# A minibinder for a Required for excision 1-B domain protein

The target is a Required for excision 1-B domain-containing protein from Bilateria, possibly a single domain of it. Its site is a largely helical surface where hydrophobic side chains lie among polar and charged ones.

Target sequence: MSEEIMDGNHSLEGLPAKDLLKRFHILQGERVETYALFEEGFQAYLNGAPNYNFPMYRQLVHEITQTFTKISQDIILITKQLEDDHSLTTIATIVTGIQNNEKDKLEKTVKLQLARQNATDHPTDSNFKEEEADLKQSIKDVICAINEQMEELKFESEDLYSDETEEDKDDETADR

The binder has 64 residues and two helices, and it starts as: SKEEEREEKIKKNRSKSLKYILSKELTKVYEGDIMDPDEYQRTLDGYSKKIDELYNEIQELKAQ

This is the structural model for those sequences.
């Protein structure tokens, strides 16, 4: 019953806070997977240089956008539910901060794709390679910030899982 | 040279084309617009299907 409500066609209404957070972590995993597919697709597009298959890449970008948008919408609804039904303001604030950094990461990913194509088209112009390197470092920094926020979330939400750990009586502990 | 000028124009147009697509599409991701409930539910049920579709599109792009 509860798992089908959570995974099926129903809203997030009535879910315990721990289930909302489990869903958030699943969605973050889906976002990471979507970025991996996006990079694979861009590399395939870039490998077509100088005869880029823009129509196929345009379609891929459209599908990637739909996927990222859905993940973001799901997380917005989870955040609202954590605040409105569970009064978990600190946790909701951390998740919102993660969303802001994910927005910055996507914006930098766009700039990086542009720099990578320019570098491919102008192989003797070191300025594009320098821009590429700078953007790669900036993205690493944003990923580190997101990872720190994910650790903060884990610390602030630790108590939500304590009943689950005690009830199962296995060696999976709340301190992990 | 004339050929070099033509090549740079082509490269500039490629850059503009990619920039247009990325800017137009990806700005939608974090805009405040909310999906209607029916579209949201259909999309939620489709993550695995969507990932499979993305994978297939990428394989077609590789085969070019």
């Amino acid at each position: 019953m509860s798992e089908e409500i959570m995974d099926g066609n129903h809203s997030l209404e009535g879910l315990p806070a721990k289930d909302l957070l489990k869903r958030f972590h699943i969605l973050q995993g889906e976002r990471v997977e979507t970025y991996a597919l996006f990079e694979e697709g861009f590399q395939a597009y870039l490998n077509g240089a100088p005869n880029y298959n823009f129509p196929m890449y345009r379609q891929l970008v459209h599908e990637i956008t739909q996927t990222f948008t859905k993940i973001s919408q799901d997380i917005i609804l989870i955040t609202k539910q954590l605040e409105d039904d569970h009064s978990l303001t600190t946790i909701a604030t951390i998740v919102t901060g993660i969303q802001n950094n994910e927005k910055d990461k996507l914006e930098k990913t766009v700039k990086l794709q542009l720099a990578r194509q320019n570098a491919t088209d102008h192989p003797t112009d070191s300025n594009f390679k320098e821009e590429e390197a700078d953007l790669k470092q900036s993205i690493k920094d944003v990923i580190c910030a997101i990872n720190e926020q994910m650790e903060e979330l884990k610390f602030e939400s630790e108590d939500l899982y304590s009943d689950e750990t005690e009830e199962d009586k296995d060696d999976e502990t709340a301190d992990r | 040279s004339k050929e070099e000028e033509r090549e740079e124009k082509i490269k500039k147009n490629r850059s503009k084309s990619l920039k247009y697509i990325l800017s137009k599409e990806l700005t939608k991701v974090y805009e405040g617009d909310i999906m209607d409930p029916d579209e949201y539910q259909r999309t939620l049920d489709g993550y695995s299907k969507k990932i499979d579709e993305l994978y297939n599109e990428i394989q077609e792009l590789k085969a070019q």

Every structure and binding outcome here comes from computation, and none has been measured. Each design edits the best one so far, the incumbent, and is compared with it. Residues belong to the binder unless assigned to the target.

## Contacts along both helices

Take lysine in place of Leu18, which lies against target Tyr57, Leu114 and Gln117, and valine in place of Ile51, which meets target Leu37. Would this design bind less well than the incumbent? Yes, it is predicted to bind far less well, and it cannot be placed reliably on the target. Burying a charge at position 18 is a plausible cause, though the valine may share the blame.

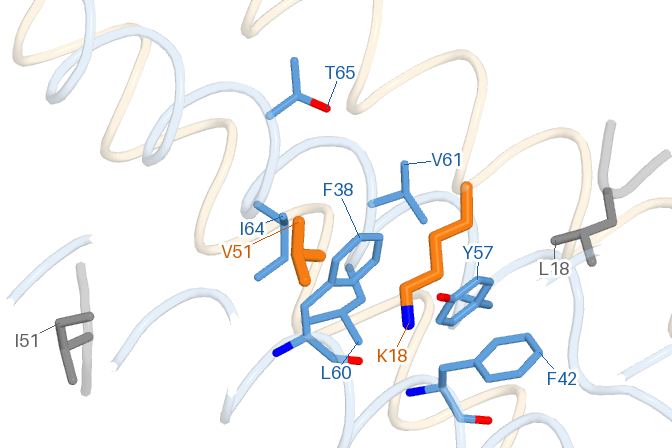
Lysine in place of Leu18 and valine in place of Ile51, laid onto the earlier pose, with old side chains gray, new ones orange and target residues, including Phe38, Tyr57 and Val61, blue. The close-ups each come from a single predicted structure, whose polar contacts are dashed; the discussion ignores those that don't recur across predictions.

Glu25, on the first helix, touches target Val61 and Thr65 and hydrogen-bonds to target His62. Glu60, on the second, only grazes target Met56. With histidine in place of Glu25 and phenylalanine in place of Glu60, is binding tighter, looser or the same? Looser, by prediction, with no dependable bound structure. A rigid ring may fit position 25 poorly, but the two effects cannot be separated.

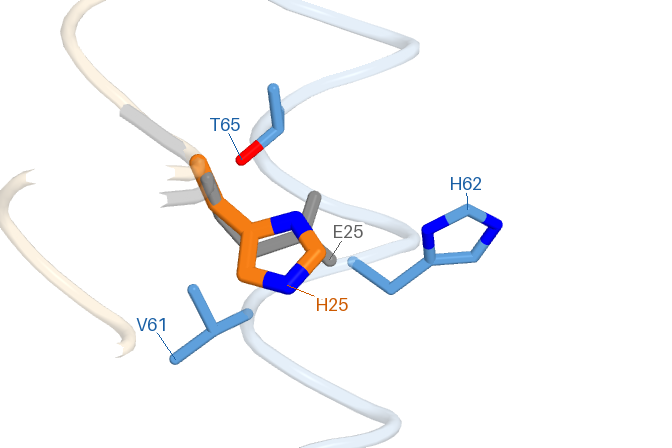
Histidine in place of Glu25, with target Val61, His62 and Thr65.

Now put threonine in place of Ser15, which hydrogen-bonds to target Asn118, and histidine in place of Tyr47, which contacts target Leu27, Lys70, Ile71 and Asp74. Which way does predicted binding move? It stays about flat, so the incumbent remains. Thr15 keeps its hydrogen bond, and His47 keeps one to target Asp74 while trading target Leu27 for Glu30. Both replacements seem to preserve enough of the old chemistry.

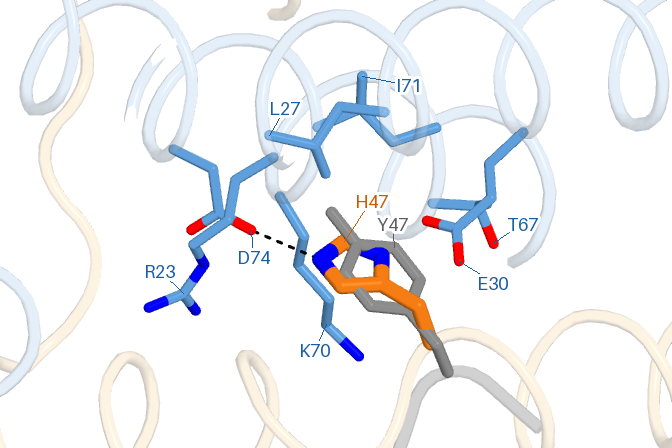
Histidine in place of Tyr47, with target Leu27, Glu30, Lys70, Ile71 and Asp74.

Return to histidine in place of Glu25, beside target His62, this time with lysine in place of Glu60, near target Met56. What does this pair do to binding? It severely impairs modelled binding and leaves the binder's placement uncertain. The histidine may again be a poor fit. The steeper fall suggests that position 60 matters too, although its faint contact does not explain how.

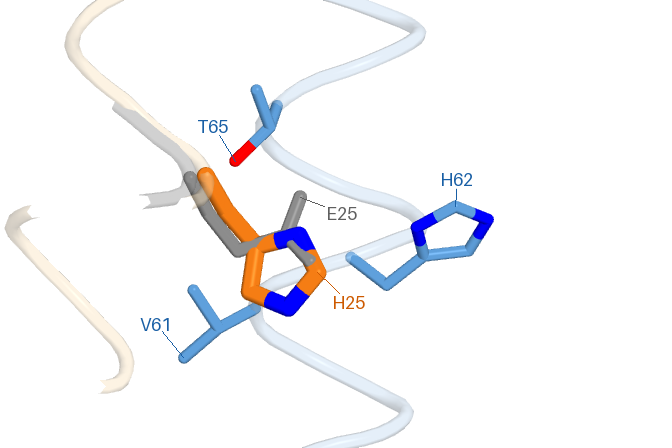
Histidine in place of Glu25, shown beside target Val61, His62 and Thr65.

## The first helix from end to end

Lys19 rests on target Leu114, while Tyr30 spreads across target Ser72, Glu102, Lys103 and Leu106. What affinity change is expected from serine in place of Lys19 and leucine in place of Tyr30? A decrease. Ser19 still reaches target Leu114, but Leu30 touches only target Lys103 and Glu107, and nearby Leu26 loses target Phe38 and Thr65. The broad tyrosine ring probably helps seat this end of the helix, though neither edit is tested alone.

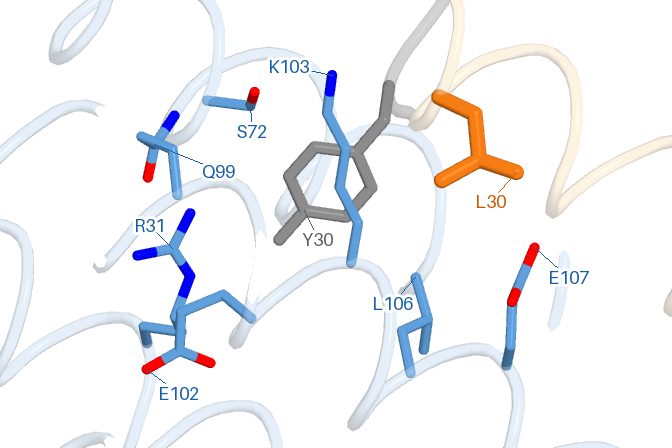
Leucine in place of Tyr30, with target Ser72, Glu102, Lys103, Leu106 and Glu107.

Toward the other end, Glu8 hydrogen-bonds to target His122, and Lys11 leans on that histidine while bonding to the backbone of target Asp121. Is the binder worse with arginine in place of Glu8 and glutamine in place of Lys11? Yes, its computed binding is much worse, and no trustworthy arrangement emerges. Reversing one charge and removing another may disrupt this polar cluster.

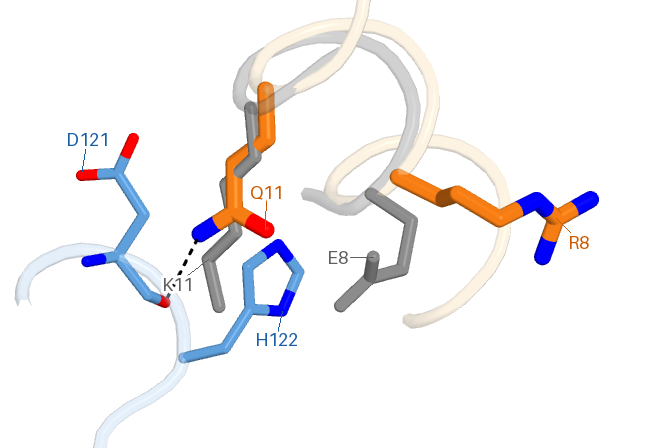
Arginine in place of Glu8 and glutamine in place of Lys11, with target Asp121 and His122.

Consider a single edit, threonine in place of Leu18, amid target Tyr57, Leu114 and Gln117. Would it bind less well than the incumbent? Yes, far less well in the prediction, which gives no credible placement. Short, polar and branched near the backbone, threonine probably cannot fill the hydrophobic space that leucine occupies.

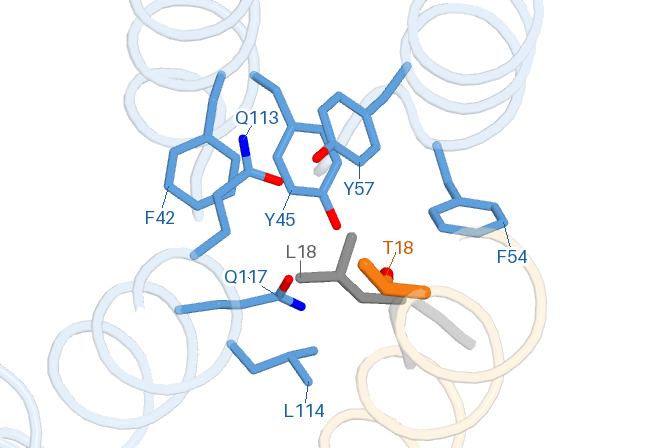
Threonine in place of Leu18, with target Tyr57, Leu114 and Gln117.

Leu26 nestles among target Phe38, Thr65, Leu106 and Val110. What is the verdict on tyrosine in place of Leu26: tighter, looser or the same? Much looser, as modelled, with the bound geometry unresolved. This mostly nonpolar patch likely has little room for a large ring tipped with a hydroxyl.

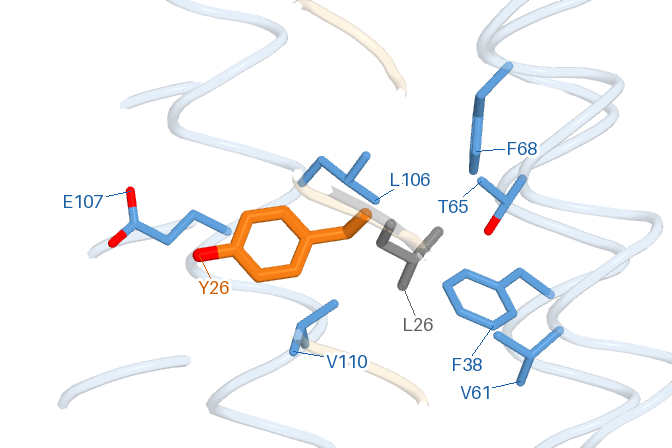
Tyrosine in place of Leu26, with target Phe38, Thr65, Leu106 and Val110.

Ser17 sits against target Phe54. In which direction does binding move with alanine in place of Ser17? Sharply upward, by prediction, and this design becomes the incumbent. Ala17 touches the same residue, but the binder shifts. Arg14 gains side-chain contact with target Gln117, Leu26 reaches target Glu107, and Lys28 takes over from Glu25 in bonding to target His62. Alanine favors a helix and has no hydroxyl to bury against an aromatic ring, and either property could explain the gain.

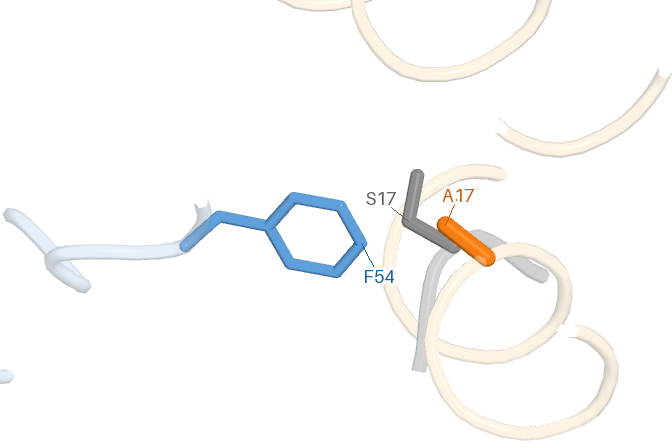
Alanine in place of Ser17, with target Phe54.

Next come asparagine in place of Ser15, the partner of target Asn118, and arginine in place of Leu22, which lies among target Val61, Val110 and Leu114. What change in affinity should we expect? A large decrease, and the binder has no convincing position. The likelier culprit is a long, charged arginine among aliphatic side chains, though the asparagine may contribute.

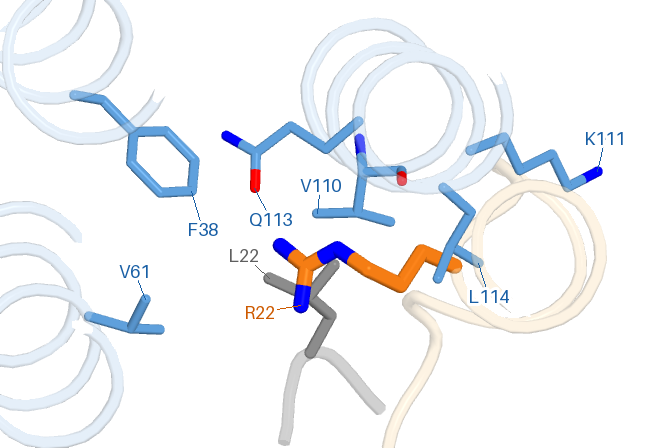
Arginine in place of Leu22, laid onto the earlier pose, with target Val61, Val110 and Leu114.

## Around the target's aromatic residues

In the shifted incumbent, Ile51 lies against target Phe54 and Arg58, while Lys16 has no lasting contact with the target. Do leucine in place of Lys16 and tyrosine in place of Ile51 make a worse binder? No, it is predicted to bind better, and both edits carry forward. Tyr51 keeps the same partners, Arg14 moves toward target Pro50 and Phe54, and Glu8 loses its hydrogen bond. Leucine might stabilize the helix, or tyrosine might cover more surface, but the contacts do not settle it.

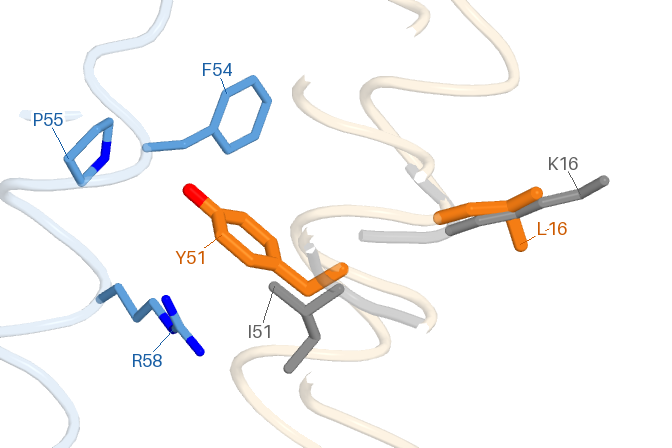
Tyrosine in place of Ile51 and leucine in place of Lys16, with target Phe54, Pro55 and Arg58.

Leu18 now touches target Tyr45, Tyr57, Leu114 and Gln117. What does phenylalanine in place of Leu18 do? It greatly impairs computed binding. The ring adds contacts with target Phe42 and Gln113, yet Lys19 loses target Leu114, and the backbone hydrogen bond from Arg14 to target Gln117 disappears. The extra bulk may push the helix out of its seat, so touching more residues need not mean fitting better.

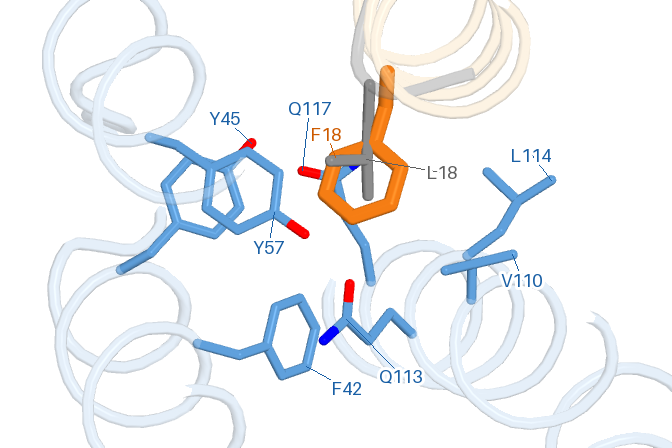
Phenylalanine in place of Leu18, with target Phe42, Tyr45, Tyr57, Gln113, Leu114 and Gln117.

## The flanks of the interface

Lys28 hydrogen-bonds to target His62, and Tyr51 covers target Phe54 and Arg58. Would isoleucine in place of each bind less well than the incumbent? No, the prediction is better binding, and this design takes over. Ile28 meets target Thr65, the restored Ile51 keeps the tyrosine's partners, and Arg14 forms a salt bridge with target Asp121. Nonpolar contact at position 28 may be worth more than an exposed hydrogen bond, but the gain belongs to the pair.

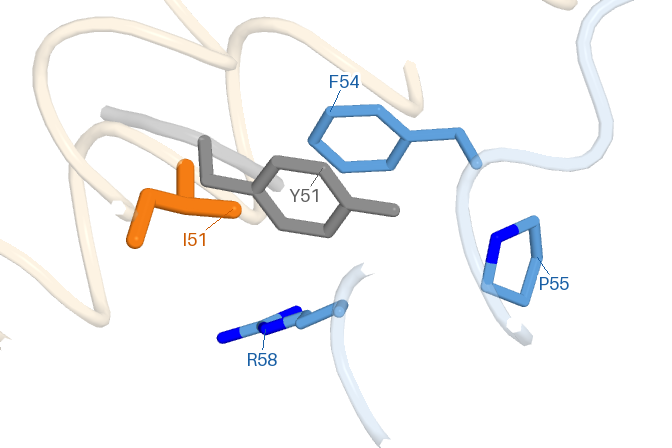
Isoleucine in place of Tyr51, with target Phe54, Pro55 and Arg58.

Try methionine in place of Lys19, which rests on target Leu114. Tighter, looser or the same? About the same, as modelled, and the incumbent stays. Methionine makes the same contact, suggesting that lysine's charge adds little here.

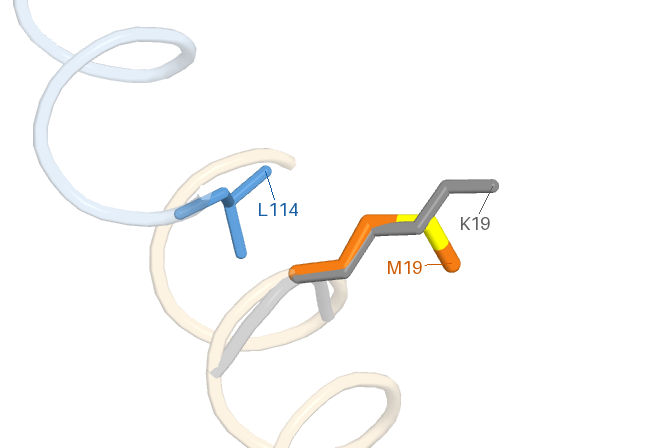
Methionine in place of Lys19, with target Leu114.

Glu25 now lies against target Phe38, Val61, Thr65 and Leu106, and Asp52 forms a salt bridge with target Arg58. Where does predicted binding go with glutamine in place of Glu25 and glutamate in place of Asp52? Essentially nowhere, so neither edit is kept. Gln25 retains those neighbors and adds a hydrogen bond to target Thr65, while Glu52 preserves the bridge. Keeping the shape at 25 and the charge at 52 appears to be enough.

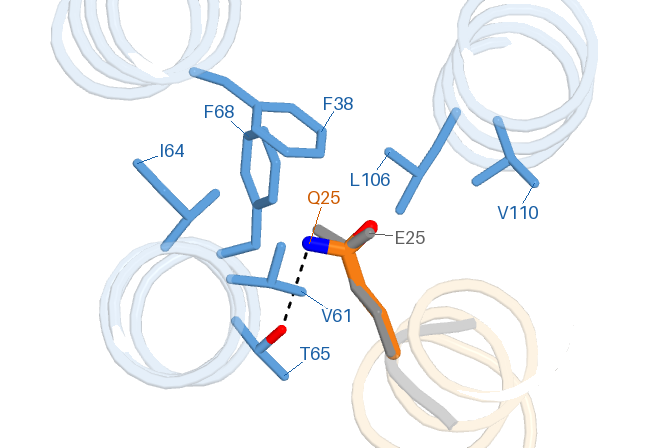
Glutamine in place of Glu25, with target Phe38, Val61, Thr65 and Leu106.

Ser15 still bonds to target Asn118, and Tyr55 lies over target Phe54 and Pro55. What does valine in place of each do to binding? It leaves computed binding about unchanged, and the incumbent stands. Val15 gives up the hydrogen bond but touches target Gln117 and Asn118, while Val55 holds only target Phe54. Either the lost interactions are minor or the new contact offsets them.

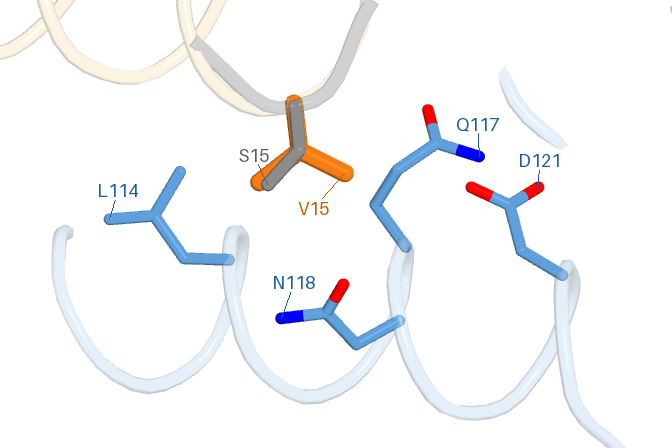
Valine in place of Ser15, with target Leu114, Gln117, Asn118 and Asp121.

## The whole interface

The best design carries leucine in place of Lys16, alanine in place of Ser17 and isoleucine in place of Lys28. It is predicted to bind far better than the start, and its interface is modelled with confidence.

Its sequence: SKEEEREEKIKKNRSLALKYILSKELTIVYEGDIMDPDEYQRTLDGYSKKIDELYNEIQELKAQ

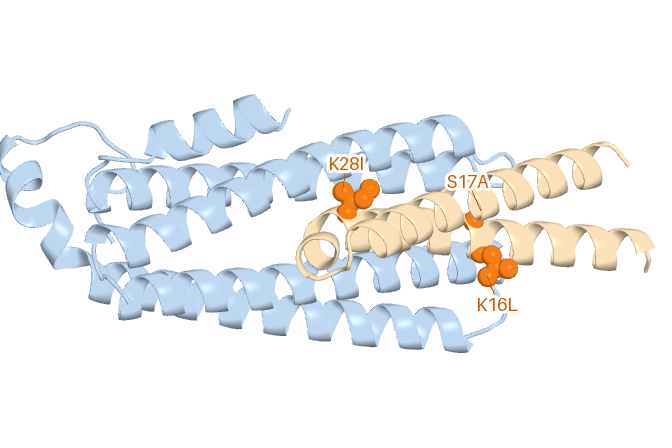
The final complex, with the target pale blue, the binder pale orange and side chains that differ from the start as orange spheres.

What, then, does this target want? The predictions favor an aliphatic stripe on the first helix, made of Leu18, Ile21, Leu22, Leu26 and Val29, lying along target Tyr57, Val61, Leu106, Val110 and Leu114. Beside it they favor small, nonpolar alanine at 17 against target Phe54, the only gain traced to a single edit. Leu16 and Ile28 have support only as parts of paired edits.

At the ends of the stripe, the favored design sets Lys11 and Arg14 by target Asp121, and the ring of Tyr30 by target Lys103. Its second helix brings Ile51 and Tyr55 to target Phe54 and an acidic residue at 52 to target Arg58. Positions 15, 19 and 55 allow some variety, and 25 accepts glutamine, though both designs with histidine there fare worse.

Above all, the predictions favor keeping the leucines of the stripe. That means avoiding a small polar residue at 18, aromatic rings at 18 or 26 and, on the evidence of paired edits, positive charge at 18 or 22.